Side-chain recognition at an archaeal homeodomain protein

A glutamate on a short loop stood out at this site, ringed by basic side chains of the starting binder. It belonged to the target, an archaeal homeodomain phBC6A51-type domain-containing protein, and the partner was a helical minibinder of 84 residues. Every structure and outcome described here was computed, and none was tested by experiment.

Target sequence: MEPKDEVNKVEEWIEENPLARVLLEKSGLDKGVLKTLLLYYWSEDVTFEGLAQRLDLKKPGAWKRWRKGLDTIIQSFYTIELAVYSGILDAETAKLLAEDLQDYVELTEEEGDLEAIRDRLEKRMVELKGQGF

Starting binder sequence: MAEYFARNWELIRLEYALGEADDAELSRLIKRFFRVGRRVYRLKRRVEREGTGREEYEAALAEWDSLYEQILALAKEVAEEAAQ

The predicted pose of the binder on its target:
């Protein structure tokens, strides 16, 4: 696949995927950092040199943006674990989160009724936002 | 399941530590490890839910184990070169 086509596919996924846009808006990632991670991990052949070329950055800049993205993901994971362990998030909320994560995995791996999974996830996210969370 | 999680986190930390070296083979192997790991997960779920695909699951698991060992060996070499 051509590098330009790879960039276009990532941009289209971000712009044309309503679930991705809602999750991005609520996450600790910005669009540039998310784009960087997707370009790096969606291709086995992309190094930080190749990533820099795709992003029109110098290699250290591409590496730092990627690292910032990983830091955000890792910190978010430990934040959720801490919230559950401390009791801030109760067991029922933790179970609902686990079910959502399972749905995301199945959607990503294209298993099961993908339309039903997507609808369930989107409805849950809208409902939580509407309750002020 | 715990083993799969632990290996993924170990390799994320490895990328974090050695990423600046930008070793193309190491990068490729780690990405392939993640891809094969997802396939292992899918196949394990299929075996558990449908009772089919055990041979495919075992083959994927063997590839996943092999990639893990190759990554650790190469990462050691990359780390030693970076320290010189």
């Amino acid at each position: 696949m051509e590098p330009k086509d790879e960039v276009n596919k990532v941009e289209e996924w971000i712009e044309e995927n309503p679930l991705a846009r809602v999750l991005l808006e609520k996450s600790g990632l910005d669009k540039g950092v998310l784009k960087t991670l997707l370009l790096y991990y969606w291709s086995e052949d992309v190094t930080f040199e190749g990533l820099a070329q795709r992003l029109d950055l110098k290699k250290p800049g591409a590496w730092k943006r990627w690292r910032k993205g990983l830091d955000t993901i890792i910190q978010s994971f430990y934040t959720i674990e801490l919230a559950v362990y401390s009791g801030i998030l109760d067991a029922e909320t933790a179970k609902l989160l686990a079910e959502d994560l399972q749905d995301y995995v199945e959607l990503t791996e294209e298993e099961g009724d993908l339309e039903a999974i997507r609808d369930r996830l989107e409805k849950r996210m809208v409902e939580l936002k509407g309750q002020g969370f | 399941m715990a083993e799969y999680f632990a290996r993924n986190w170990e390799l994320i930390r490895l990328e974090y530590a050695l990423g600046e070296a930008d070793d193309a083979e190491l990068s490729r192997l780690i990405k392939r490890f993640f891809r094969v790991g997802r396939r292992v997960y899918r196949l394990k779920r299929r075996v558990e839910r449908e009772g089919t695909g055990r041979e495919e699951y075992e083959a994927a698991l063997a590839e996943w184990d092999s990639l893990y060992e190759q990554i650790l060996a190469l990462a050691k070499e990359v780390a030693e070169e970076a320290a010189q």

The glutamate was the target's E44, which met R28, K31, R32 and R35 from the binder's second helix. Farther along, that helix faced the target's Q102, V105, E106 and E109. The binder's first helix lay along a largely aromatic surface that included the target's Y41, W63, W66, I74 and F77. Each variant was made from the best design so far, called the parent, and was compared with it. All substitutions were in the binder.

1. R35V underperformed the parent in silico. Binder R35, in the second helix, had formed a salt bridge with the target's E44. Valine still touched that glutamate but had no charge to offer it, and hydrogen bonds from binder D22 to the backbone of target F48 and E49 also disappeared. The lost charge pairing was the likeliest cause, and the arginine was retained.

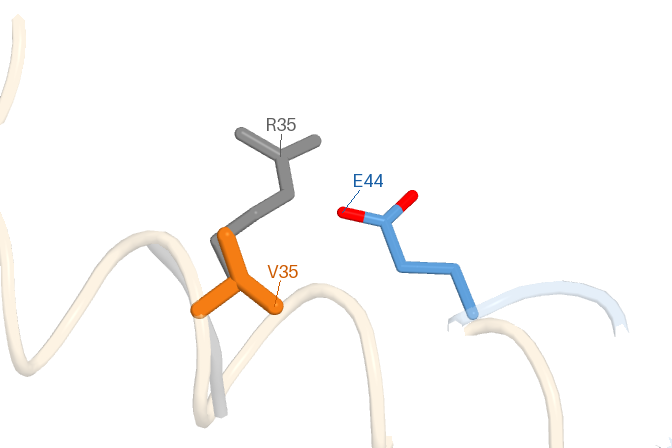
R35V beside target E44, with the old side chain in gray, the new one in orange and target residues in blue. The close-ups each come from a single predicted structure, whose polar contacts are dashed; the text follows the consensus of the predictions, so the two can differ.

2. With E15H/R42V, predicted affinity rose. In the first helix, E15 had hydrogen-bonded to the target's Y41 and rested against W66. Histidine kept both contacts, added a hydrogen bond to target Y40 and lay against both tyrosines, as suits a ring that is flat and also polar. In the second helix, V42 gave up the arginine's salt bridge with target E109 while still touching E109 and E111. The richer contacts at position 15 offered a plausible explanation, although the two substitutions were not separated. Both passed into the new parent.

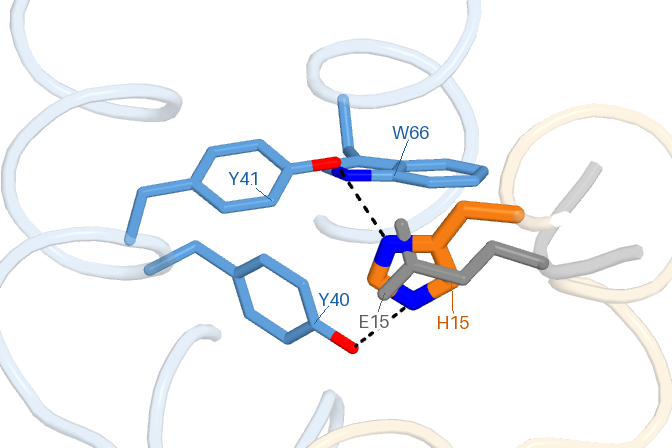
E15H with the target's Y40, Y41 and W66.

3. H15I was a poorer predicted binder than the parent. Isoleucine stayed against the target's W66 but lost all contact with Y40 and Y41, hydrogen bonds included. Elsewhere, binder R32 lost its salt bridge with target E44. Hydrophobic bulk alone was apparently no replacement for a ring able to bond with the tyrosines, and histidine stayed.

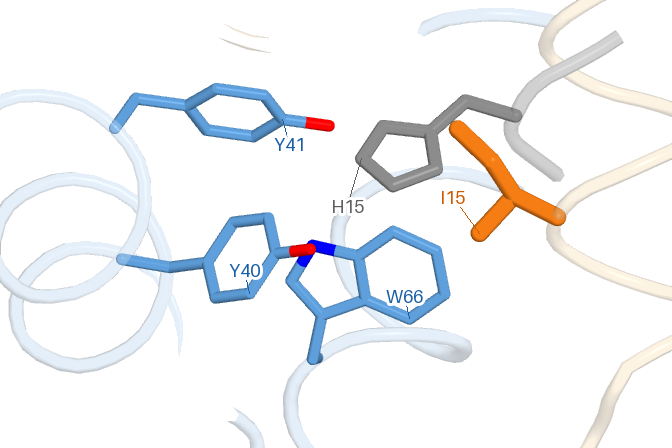
H15I shown with Y40, Y41 and W66 of the target.

4. Computed binding went down with Y16F. Binder Y16, in the first helix, had lain across the target's R67, L70, D71 and I74 and hydrogen-bonded to D71. Phenylalanine covered the same residues, but without a hydroxyl it could not bond to the aspartate, and a hydrogen bond from the binder backbone to R67 also lapsed. Since the ring contacts survived, the polar ones probably accounted for the difference. The parent kept its tyrosine.

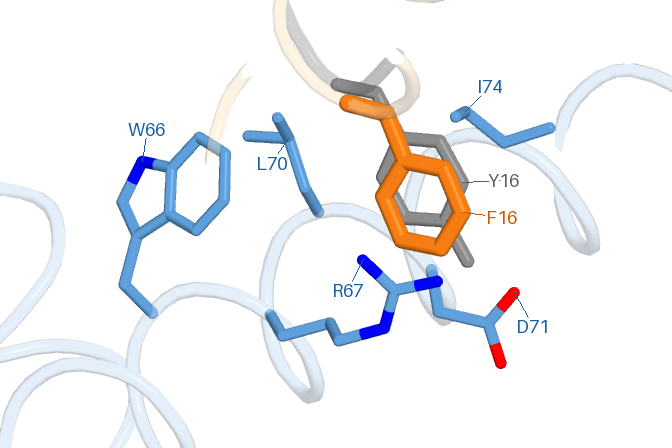
Y16F among target residues W66, R67, L70, D71 and I74.

5. E20R left predicted affinity about where it was. Binder E20, near the end of the first helix, had leaned on the target's W63, and arginine did the same with no other change in contacts. Reversing the charge made so little difference that the contact probably depended on the side chain's carbon stem. The substitution was not adopted.

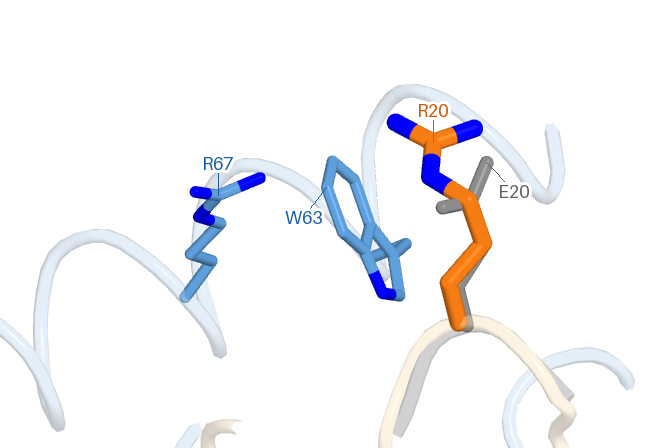
E20R near the target's W63 and R67.

6. For K31M, predicted affinity fell sharply. Binder K31, in the second helix, had hydrogen-bonded to the backbone of the target's Y40, S43 and V46 while lying against Y40, Y41 and E44. An ammonium group is well suited to backbone carbonyls gathered where a helix gives way to a loop. Methionine has a similar length but cannot donate such bonds. The variant could not be placed reliably on the target, so its contacts were unknown, but the result suggested that the lysine was an anchor. It was kept.

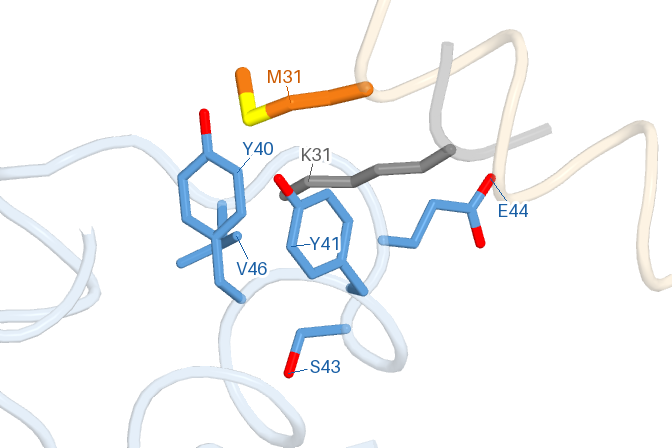
K31M with target residues Y40, Y41, S43, E44 and V46.

7. E20V/K31R/R38F underperformed in silico. Valine at position 20 no longer held contact with the target's W63. Arginine at 31 preserved the lysine's backbone hydrogen bonds and added one to the backbone of target E44. In the second helix, F38 traded a salt bridge with target E109 for nonpolar contact with V105, T108 and E109, and binder R46 lost its salt bridge with target E111. Weaker pairing with this acidic patch may have mattered, but no single substitution could be blamed, and none was carried forward.

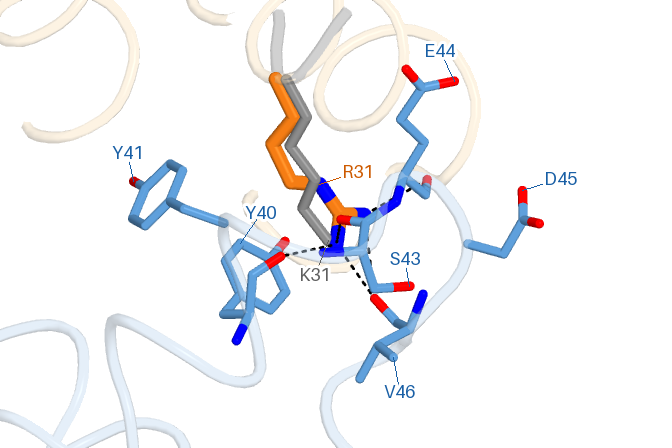
K31R beside the target's Y40, Y41 and loop residues S43 to V46.

8. G19S outperformed the parent in silico. Glycine, late in the first helix, had only grazed the target's F48, W63 and W66. Serine settled against F48 and W66 and formed a hydrogen bond with W63. A small polar side chain seemed to fill a gap among these rings, and serine is also somewhat more at home in a helix than glycine. The gain came even though binder H15 lost its contacts with target Y41. This variant became the parent.

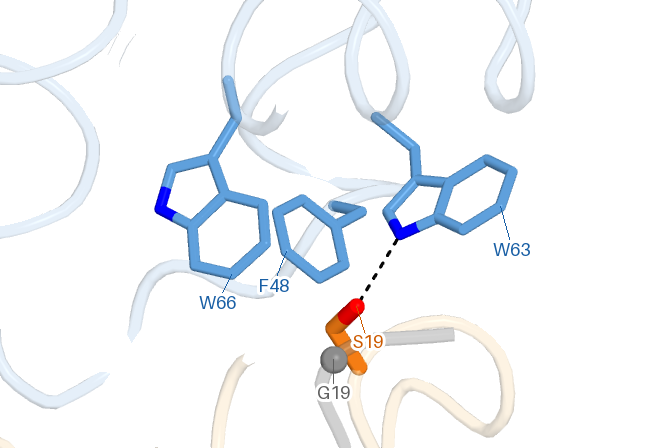
G19S with the target's F48, W63 and W66.

9. W9F/S19L/R28I was a far poorer predicted binder. In the first helix, F9 kept the tryptophan's contacts with target F77 and Y78 but not with I74. L19 still touched target F48 and W66 but lost the hydrogen bond to W63. In the second helix, I28 hardly reached target E44, against which the arginine had rested. Leucine may have been too large and too nonpolar for the space that serine filled, though the other substitutions could have contributed. The parent was unchanged.

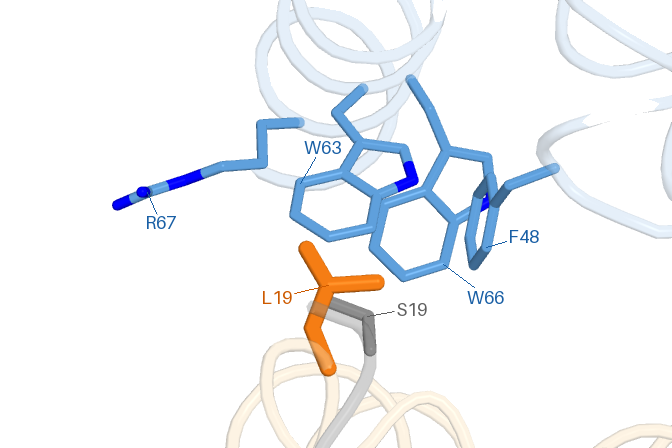
S19L amid target residues F48, W63, W66 and R67.

10. Computed binding held roughly level with E20I. Isoleucine touched the target's W63, as glutamate and arginine had. Elsewhere, binder W9 gained a hydrogen bond to target Y78, and binder F34 lost contact with target Y41. A purely nonpolar side chain brought no evident advantage beside the tryptophan, and E20 remained.

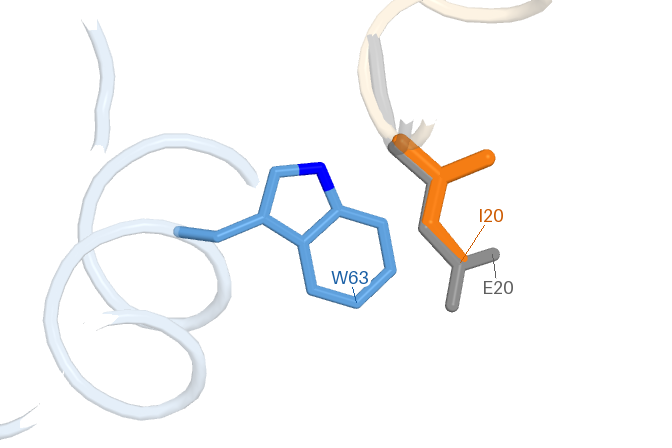
E20I next to W63 of the target.

11. F34N/Y41S performed much like the parent in silico. Both positions lay in the binder's second helix. F34 had rested on the target's Y41, whereas asparagine found no lasting partner. The binder's own Y41 had covered target Q102 and V105, and serine replaced that with a hydrogen bond to Q102, while binder R38 came into contact with V105. Either the two rings contributed little or the new contacts made up for them. Neither substitution was kept.

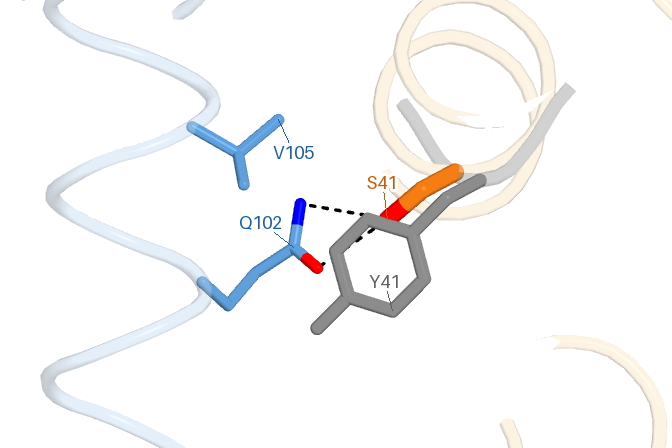
The binder substitution Y41S with the target's Q102 and V105.

12. Computed binding went down steeply with R35Y. The arginine had lain against the target's E44 and formed a salt bridge with it, and with tyrosine no dependable arrangement of the complex emerged. As with valine, the positive charge was gone, which again pointed to a need for it beside E44. A rigid ring might also have been hard to accommodate, but there were no contacts to confirm this. R35 stayed.

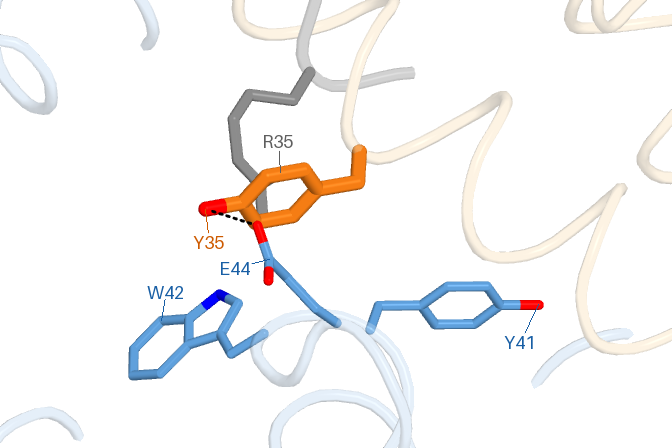
R35Y near the target's Y41, W42 and E44.

13. H15E/K31M underperformed by a wide margin in silico. Back at position 15, glutamate engaged the target's Y41 and W66 but lost the histidine's hold on Y40. Methionine at 31 lay against target Y40 and Y41, yet made none of the lysine's hydrogen bonds to the backbone of Y40, S43 and V46. K31M had been very damaging alone in an earlier parent, so it could have explained much of this loss, leaving the share of H15E uncertain. Both were discarded.

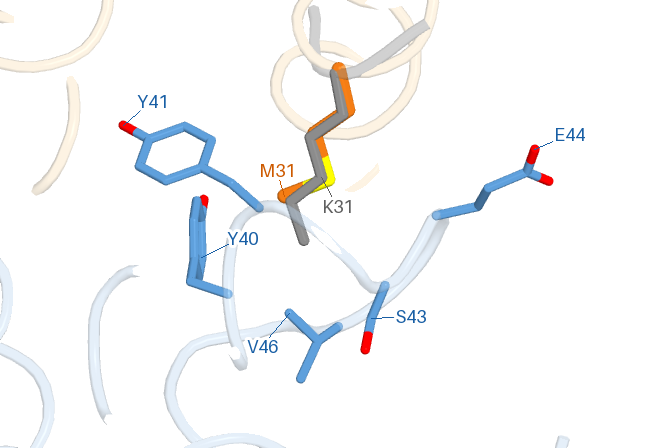
K31M shown against Y40, Y41, S43, E44 and V46 of the target.

14. With A24H/K31R/R49Y, predicted affinity fell a long way. Early in the second helix, histidine made fuller contact with the target's T47 than alanine had. R31 again bonded to the backbone of target Y40, S43, E44 and V46, while Y49 lost the arginine's salt bridge with target E106 and found no stable replacement. Binder H15 shifted from target Y40 to Y41, and binder S19 parted from target F48. The contacts did not readily explain so large a drop. Both variants carrying K31R had underperformed, but it was never tried alone. The parent stood.

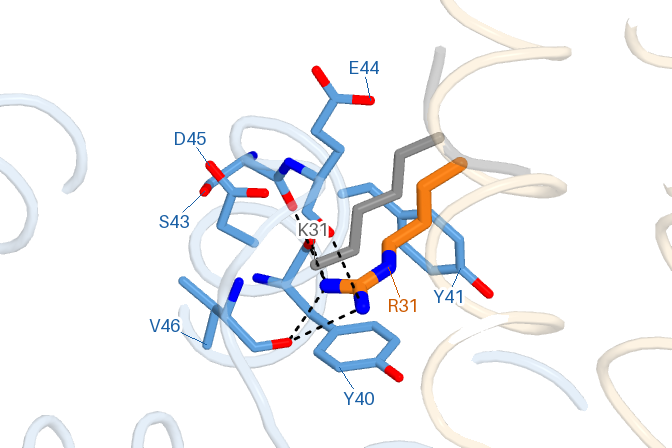
K31R with the target's Y40, Y41, S43, E44, D45 and V46.

15. W9F/Y41L/A82M was a better predicted binder than the parent. This time F9 retained the tryptophan's contacts with target I74, F77 and Y78, and binder L41 took over the tyrosine's place against target Q102 and V105. Position 82, in the third helix, had no persistent contact with the target before or after. Along the first helix, binder F5, I12 and R13 gained contacts with target L101, L70 and I74, respectively. The smaller side chains may have let the helices sit more snugly, although no substitution could be credited individually. The result did show that F9 was tolerated, despite its presence in variant 9. All three entered the parent.

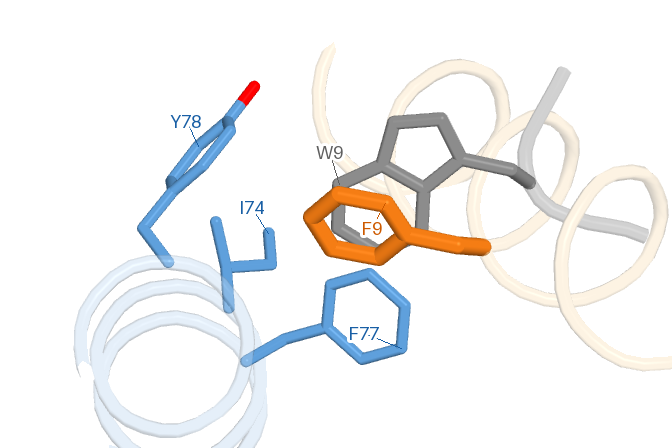
W9F with the target's I74, F77 and Y78.

16. E20L made no appreciable difference to predicted affinity. Leucine rested on the target's W63 just as glutamate had, and no other contact changed. Acidic, basic and nonpolar side chains had thus served about equally at this position, and the glutamate was left in place.

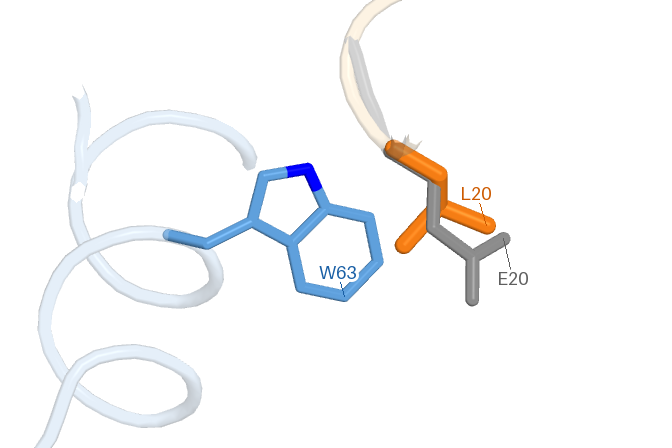
E20L alongside the target's W63.

The best design overall was variant 15, which carried W9F/E15H/G19S/Y41L/R42V/A82M relative to the start. It far outperformed the starting design in silico, and its interface was modelled with confidence.

Final binder sequence: MAEYFARNFELIRLHYALSEADDAELSRLIKRFFRVGRRVLVLKRRVEREGTGREEYEAALAEWDSLYEQILALAKEVAEEMAQ

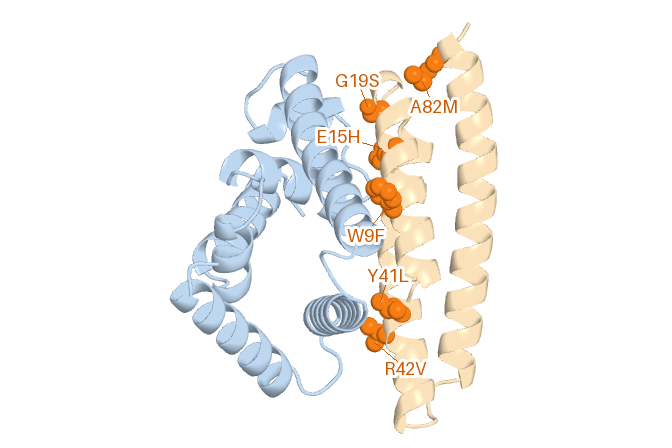
The whole final complex, with the target in pale blue, the binder in pale orange and the side chains that differ from the start as orange spheres.

Around the target's E44 loop, the predictions favored lysine at binder position 31, hydrogen-bonded to the backbone of target Y40, S43 and V46, and arginine at 35, paired with E44. Along the binder's first helix they favored side chains that combined close contact with a hydrogen bond: histidine at 15 for target Y40 and Y41, tyrosine at 16 for D71, and a small serine at 19 for W63. Phenylalanine at 9 suited the target's I74, F77 and Y78, and leucine at 41 and valine at 42 fitted near V105, though these three were only tried in combinations. The best design also kept arginines at 38, 39, 45 and 46 opposite the target's E106, E109 and E111. Position 20 accepted varied chemistry without reward. The changes to avoid, by these predictions, were uncharged replacements at 31 or 35, loss of hydrogen bonding at 15 or 16 and, less certainly, a bulky nonpolar side chain at 19.